The chemical problem at this site was one of mixed charge on a largely flat, polar surface. The target, the MaoC/PaaZ C-terminal domain-containing protein from Haloarculaceae, presented strands and loops on which acidic residues lay near arginines, with small or greasy residues such as glycine, alanine, proline and leucine between them. A binder therefore had to match each charge with its opposite, satisfy exposed polar groups, and still find enough nonpolar surface to pack against. The structures and outcomes described here are computed, not measured: they are likely, but remain unverified predictions from a structural model.

Target sequence: MLYFEDFSEGETFELSSQTLTRAEIVEFAEQWDPQPFHLGEDHGKDAVFDGLVASGLHTLCLGSRTMITEVMNESANMGGKGITDISFHRPVEPEDTLTGRLDVLETTATHPERGDVTFELTMTTPDGAPVLSATYVSILGRRPDA

Starting binder sequence: SSDEEDAQLLQQLKQVFEQLQQAQQMLKKAKASGDKAAAKQAAAMIRQLRKQETQLQLENMKSDNPELKAAVAELVKEFKSN

Predicted starting complex, target first:
């Protein structure tokens, strides 16, 4: 189990790659972000995008899922304080492969029994191009006394 | 962007990855030796280099030069394999 003290500023966690299908993009958009260009309904000369693109919220959820399953579920996680500074750098298309990287930006002992860890999540394509960046602040339990 | 601007971007990104590798080694060594001051310095360097990397990649995304994009993709692949 990872405690607050097990996270060091400058440390990086590489997260698993995920490939997004057309069906997944449309399904997410139908529930959570039903804009025409996320449903494949934005066509013609006035189209905002050249083809179907995923919701930025979908990309954020993909990053969060791998952060949760690969890092946070292995920790003394006490919940999140927030997600801030969310930037959508480029659209995601069907069959794009995205890889997350989690960088520890700051650790702050806020309480004798817990502390805050500030992460930066960066989602990239295989060529290193940024798709999304966001800042997560998580509350983690501190290591119990021996 | 011009050919000269594209060459400069590639050179800058190469330098950032080289420095990032060095800073990551400094962090690893500092943590192994318990040197908290060196670890904090290395972490600050990594944070600044990651900001520079992102900025250069955003500039690469604005380029329509396929040779630049291919060269950057190869550089990223090489860096990740280390």
């Amino acid at each position: 189990m990872l405690y607050f003290e097990d996270f060091s500023e400058g440390e990086t966690f590489e997260l698993s790659s995920q490939t997004l299908t057309r069906a997944e993009i449309v399904e997410f958009a139908e529930q959570w972000d039903p804009q025409p260009f996320h449903l494949g309904e934005d066509h013609g000369k006035d189209a905002v995008f050249d083809g179907l693109v995923a919701s930025g919220l979908h990309t954020l959820c993909l990053g969060s899922r791998t952060m949760i399953t690969e890092v946070m579920n292995e920790s003394a996680n006490m919940g999140g304080k927030g997600i801030t500074d969310i930037s959508f750098h480029r659209p995601v298309e069907p069959e794009d492969t995205l890889t997350g990287r989690l960088d520890v930006l700051e650790t702050t002992a806020t309480h004798p029994e817990r502390g805050d860890v500030t992460f930066e999540l960066t989602m990239t394509t295989p060529d290193g191009a940024p798709v999304l960046s966001a800042t997560y602040v998580s509350i983690l339990g501190r290591r119990p006394d021996a | 962007s011009s050919d000269e601007e594209d060459a400069q971007l590639l050179q800058q990104l190469k330098q950032v990855f080289e420095q990032l590798q060095q800073a990551q080694q400094m962090l690893k060594k500092a943590k192994a030796s318990g040197d908290k001051a060196a670890a904090k310095q290395a972490a600050a360097m990594i944070r600044q280099l990651r900001k520079q990397e992102t900025q250069l990649q955003l500039e690469n995304m604005k380029s329509d030069n396929p040779e630049l994009k291919a060269a950057v993709a190869e550089l990223v692949k090489e860096f990740k394999s280390n």

On the target, Glu9, Glu11, Glu14, Asp103 and Asp127 supplied negative charge, and Arg90 and Arg101 positive charge. The starting binder was a three-helix minibinder that met this surface mainly through helix 2, where Ile46, Arg47, Arg50, Gln57, Leu58 and Met61 all made contacts. Helix 1 contributed Leu27 and Lys31, and helix 3 contributed Ala73 and Val76. Each candidate below was compared with the current lead, the best design up to that point.

The first candidate carried M61G, near the end of helix 2. Met61 of the binder had packed on the target's Arg90, Ala129 and Pro130. Predicted binding was stronger, and the candidate became the current lead. Gly61 formed a backbone H-bond to Arg90, and elsewhere the binder's Arg50 gained an H-bond to Thr12, Glu53 a salt bridge with Arg101, and Asn60 an H-bond to Asp127. Some packing on Leu105, Pro130 and Gly128 was lost. Removing the bulky side chain probably allowed a closer, more polar fit.

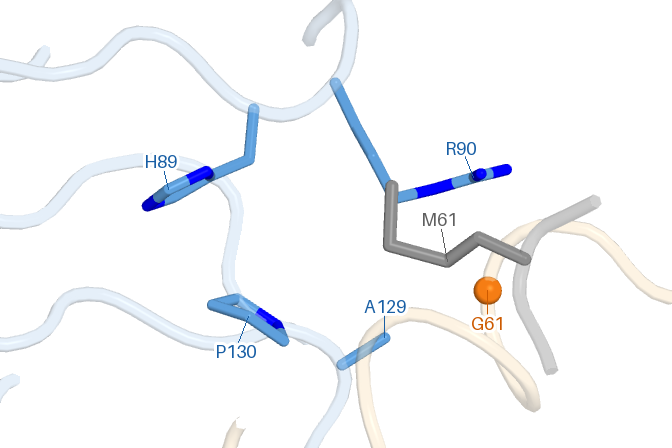
Close-up of M61G, with the old side chain in gray, the new residue in orange and the target's His89, Arg90, Ala129 and Pro130 in blue. Here and below, any dashes link polar atoms that lie close in one sampled model; the text follows the consensus of the predictions, so the two can differ.

The next candidate carried A38Q, in the first half of helix 2, where Ala38 had no steady contact with the target. The edit was predicted to be harmless, scoring level with the current lead, which was kept. Gln38 made no steady contact either, consistent with a position that plays little direct part in the interface.

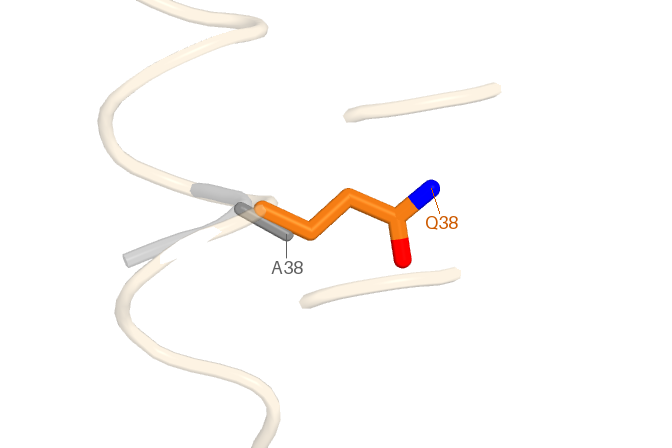
Close-up of A38Q, where no target residue is close enough to be drawn.

R50Q altered the middle of helix 2. In the current lead, Arg50 formed a salt bridge with the target's Asp103 and an H-bond to Thr12, while packing on Arg101 despite the like charge. The modelled interface deteriorated sharply, and the edit was dropped. Gln50 kept an H-bond to Asp103, and the binder's Arg47 regained packing on Leu105. The likely reason is that a neutral side chain could not replace the charge pairing with Asp103.

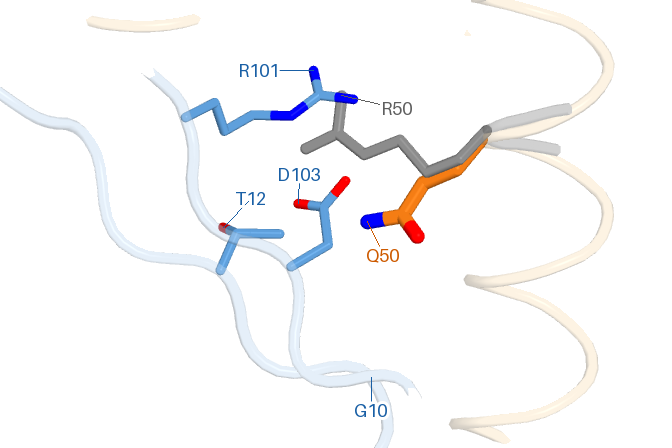
Close-up of R50Q, with the target's Gly10, Thr12, Arg101 and Asp103.

A39K placed a lysine in helix 2 where Ala39 had made no steady contact. This candidate scored above the current lead by a plain margin and replaced it. Yet Lys39 only grazed the target's Ser8, and the binder's Lys31 lost its H-bond to that same serine. The contacts do not account for the predicted gain.

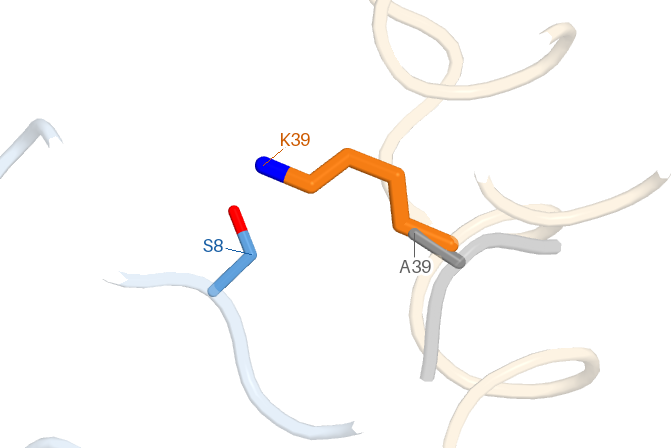
Close-up of A39K, with the target's Ser8.

N60E changed a residue near the end of helix 2, where Asn60 had made an H-bond to the target's Asp127. The edit was predicted to be strongly harmful and was not carried forward. Glu60 still lay against Asp127, but with like charges close together, and the neighboring Gln57 lost its H-bond to the backbone of Asp127. Repulsion between the two acids is the probable cause.

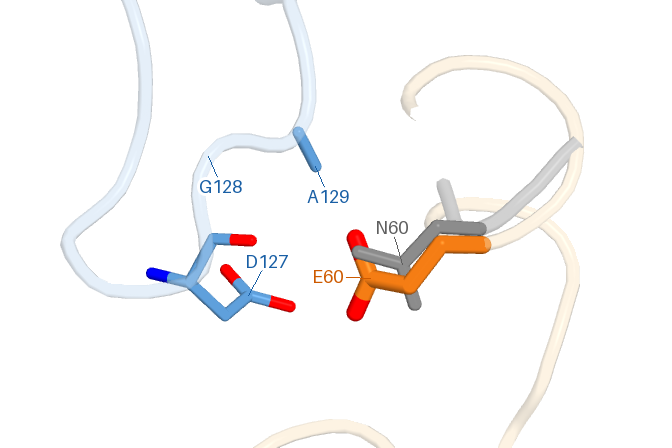
Close-up of N60E, with the target's Asp127, Gly128 and Ala129.

Another candidate combined D3P near the start of helix 1, R47I in helix 2, and S63N in the loop after helix 2. Asp3 and Ser63 had no steady target contacts, and Arg47 touched Leu105 only marginally. The modelled interface improved, and all three edits passed into the new current lead. Ile47 packed on Leu105, and the binder's Gln57 again packed on Pro130, whereas Pro3 and Asn63 made no steady contact. A nonpolar side chain suits Leu105, but the three edits were not separated, so the gain cannot be assigned to Ile47 alone.

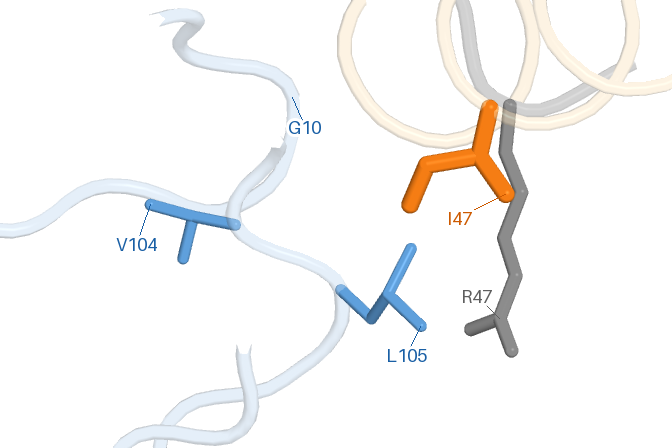
Close-up of R47I, with the target's Gly10, Val104 and Leu105.

K39R, E53L and K80R were then made together. Lys39 had grazed the target's Ser8, Glu53 in helix 2 had formed a salt bridge with Arg101, and Lys80 in helix 3 had paired with Glu14. By the model, this candidate was much less likely to bind, and the lead was unchanged. Arg39 made an H-bond to Ser8, and Arg80 kept the salt bridge with Glu14 while reaching Thr99 and Thr124, though it also came close to the like-charged Arg101. Leu53 had no steady contact, and Gln57 lost its contacts with Asp127 and Pro130. Loss of the Glu53 salt bridge may have contributed, but the combination does not isolate it.

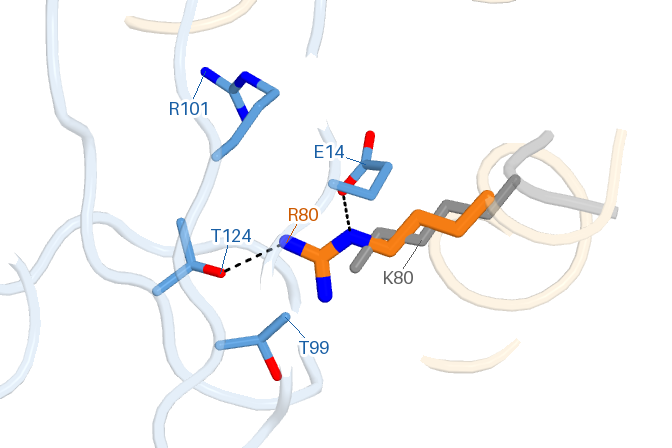
Close-up of K80R, with the target's Glu14, Thr99, Arg101 and Thr124.

K31F altered the part of helix 1 facing the target's Ser8 and Glu11. Lys31 had packed on the serine and formed a salt bridge with the glutamate. Predicted binding was far weaker, so Lys31 was retained. Phe31 still packed on Ser8 but, being uncharged, could not pair with Glu11, which probably explains much of the loss.

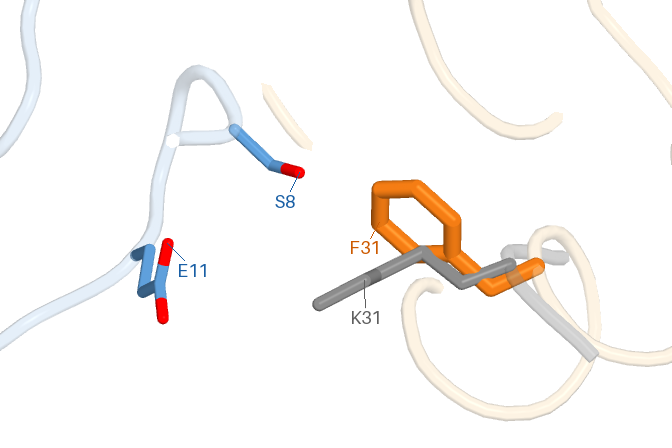
Close-up of K31F, with the target's Ser8 and Glu11.

Q8K in helix 1 was combined with L58I and G61A in helix 2. Gln8 had no steady contact, Leu58 had packed on the target's His89 and Pro130, and Gly61 had made its backbone H-bond to Arg90. The candidate scored below the current lead and was set aside. Ile58 kept both of its predecessor's contacts, and Ala61 kept the backbone H-bond while also packing on Arg90. Lys8 remained without steady contact. However, the binder's Gln57 and Asn60 both lost H-bonds to Asp127, a plausible source of the decline, although no single edit can be blamed.

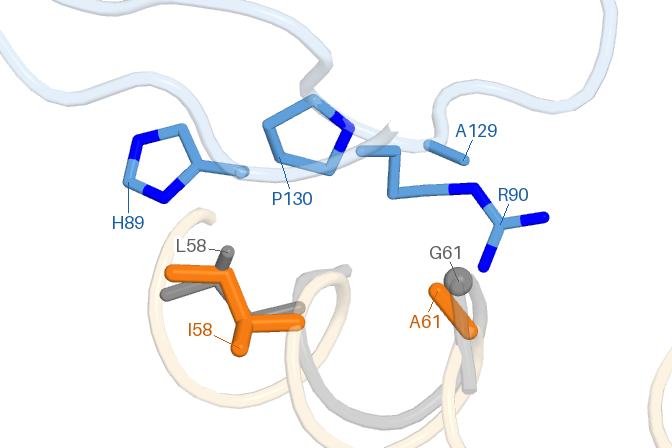
Close-up of L58I and G61A, with the target's His89, Arg90, Ala129 and Pro130.

A43S concerned a helix 2 residue that had packed on the target's Glu9. The change made no appreciable difference to predicted binding, and Ala43 stayed in the lead. Ser43 packed on Glu9 and added an H-bond to its backbone, while Lys39 gained an H-bond to Ser8. Against this, Ile47 lost its packing on Leu105 and Gln57 its packing on Pro130, so gains and losses may have roughly cancelled.

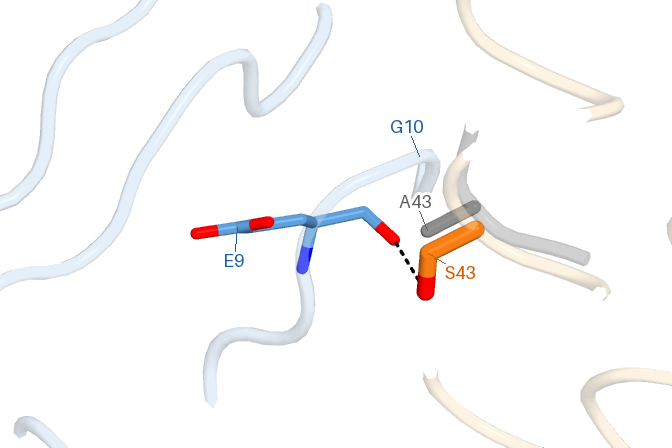
Close-up of A43S, with the target's Glu9 and Gly10.

E53D shortened the acidic side chain that had formed a salt bridge with the target's Arg101. The edit was predicted to be harmful, and Glu53 was kept. Asp53 had only slight contact with Arg101. The charge was unchanged, so the shorter reach of aspartate is the likely reason.

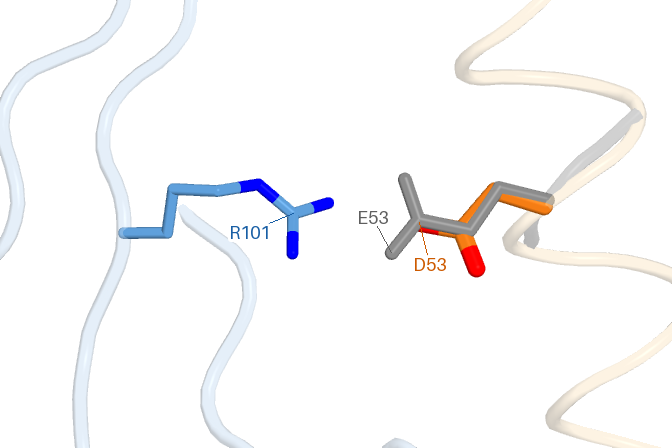
Close-up of E53D, with the target's Arg101.

K40W replaced a helix 2 lysine that had no steady contact with the target. The candidate scored far below the current lead and was not adopted. Trp40 made no steady contact either, so the contacts leave this large predicted loss unexplained.

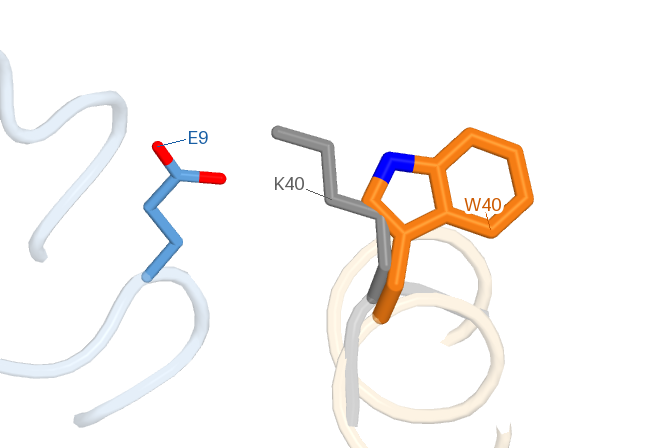
Close-up of K40W, with the target's Glu9.

K31Y returned to the helix 1 lysine that packed on the target's Ser8 and paired with Glu11. Predicted binding was weaker, and the lysine again remained. Tyr31 packed on Ser8 and formed an H-bond to it, but the salt bridge with Glu11 was gone. As with phenylalanine, the missing positive charge is the simplest explanation.

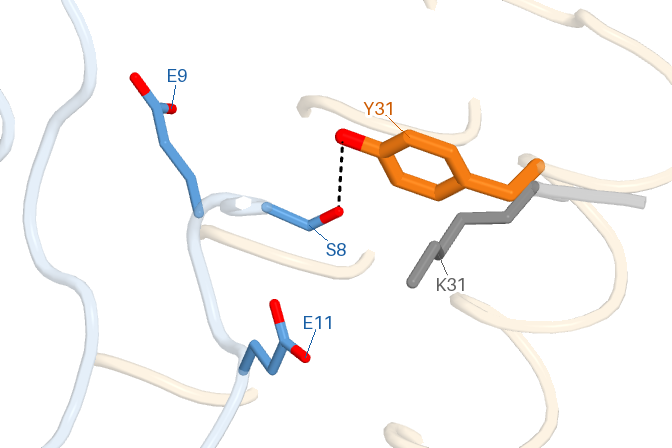
Close-up of K31Y, with the target's Ser8, Glu9 and Glu11.

A43D, I47T and G61S were introduced together in helix 2. Ala43 had packed on the target's Glu9, Ile47 on Leu105, and Gly61 had made a backbone H-bond to Arg90. By the model, this candidate was far less likely to bind, and none of its edits was kept. The model did not settle on a reliable placement against the target, so no new contacts can be described. An aspartate near Glu9 would be expected to be unfavorable, but the separate contributions remain unknown.

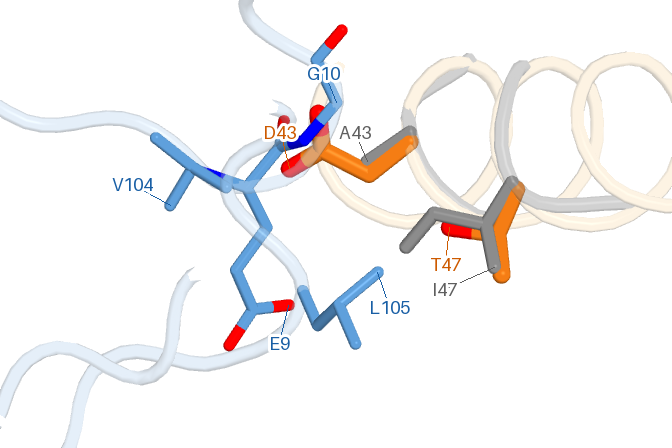
Close-up of I47T and A43D, with the variant laid onto the earlier design's pose and the target's Glu9, Gly10, Val104 and Leu105.

R50I tested a nonpolar side chain where Arg50 had bonded to the target's Thr12 and Asp103 and packed on Arg101. The modelled interface deteriorated, though less severely than with R50Q, and Arg50 was retained. Ile50 packed on Asp103 but lost the H-bond and the salt bridge. Loss of the positive charge again fits the decline; why glutamine fared worse than isoleucine is not clear from the contacts.

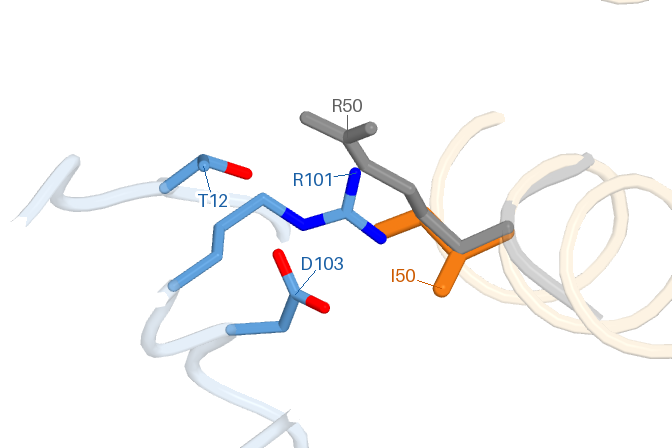
Close-up of R50I, with the target's Thr12, Arg101 and Asp103.

I46M exchanged one nonpolar helix 2 residue for another, at a position where Ile46 had packed on the target's Gly10. It scored level with the current lead, which stood. Met46 packed on the same glycine, suggesting that either nonpolar side chain could serve there.

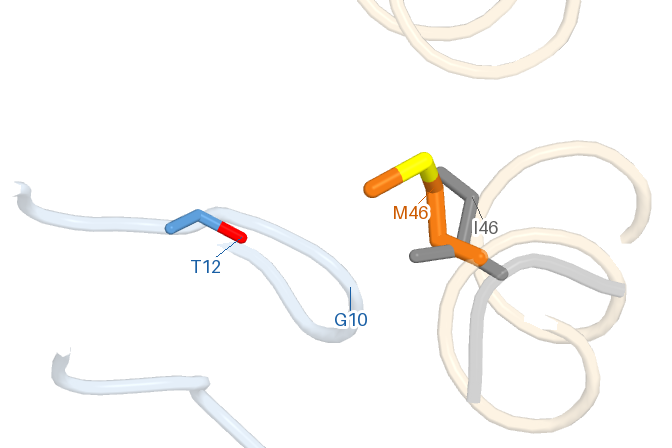
Close-up of I46M, with the target's Gly10 and Thr12.

S33E in helix 1, I47R in helix 2 and V76T in helix 3 formed another combined candidate. Ser33 had no steady contact, Ile47 had packed on the target's Leu105, and Val76 had only marginal contact with Pro126, Asp127 and Gly128. Together the edits were predicted to be strongly harmful, and they were rejected. Arg47 packed on Leu105 and made an H-bond to its backbone, Thr76 lost steady contact, and Glu33 gained none. Gln57 also lost its H-bond to the backbone of Asp127, while Asn60 exchanged its side-chain partner there for the backbone. Weaker anchoring around Asp127 may have contributed, but the edits cannot be ranked.

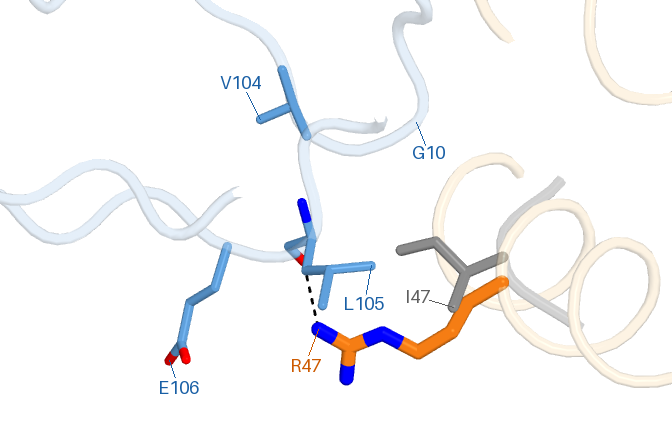
Close-up of I47R, with the target's Gly10, Val104, Leu105 and Glu106.

The best design overall was therefore the lead carrying D3P, A39K, R47I, M61G and S63N, which was predicted to bind far better than the starting design.

Final binder sequence: SSPEEDAQLLQQLKQVFEQLQQAQQMLKKAKASGDKAAKKQAAAMIIQLRKQETQLQLENGKNDNPELKAAVAELVKEFKSN

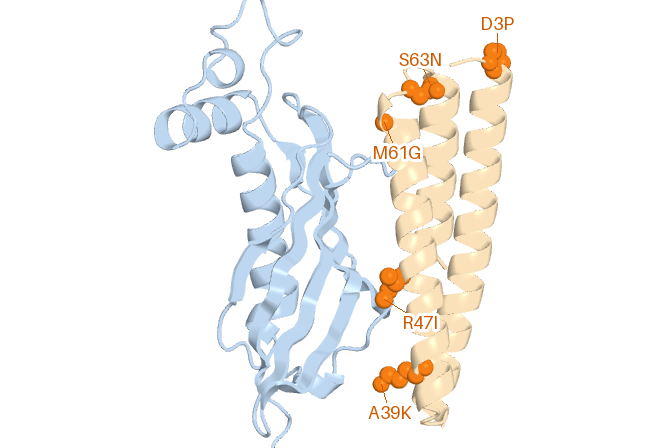
The whole final complex, with the target in pale blue, the binder in pale orange and the side chains that differ from the start shown as orange spheres.

Taken together, the predictions favor a binder that answers this target's charges in place. Position 31 favored lysine, facing Glu11, over either aromatic residue tried. Position 50 favored arginine, facing Asp103 and Thr12, over glutamine or isoleucine. Position 53 favored glutamate, long enough to pair with Arg101; aspartate was predicted to be weaker. Near Asp127, position 60 favored neutral asparagine over glutamate. Lys80 paired with Glu14, but was edited only within a group.

Between these polar anchors, the predictions favor modest nonpolar packing: isoleucine or methionine at 46 against Gly10, and leucine at 58 against His89 and Pro130, although isoleucine there was tried only in combination. Isoleucine at 47 suits Leu105, but its benefit was never isolated. Alanine or serine served equally at 43, beside Glu9. Glycine at 61 was favored over methionine, while alanine and serine there were tested only alongside other edits. Leu27, Gln57, Lys69 and Ala73 also contributed contacts, but were never varied. The main things to avoid, by these predictions, are neutralizing Lys31 or Arg50, shortening Glu53, and setting an acid against Asp127. The harm from tryptophan at 40 and the benefit of lysine at 39 are further reminders that direct contacts do not explain every predicted effect.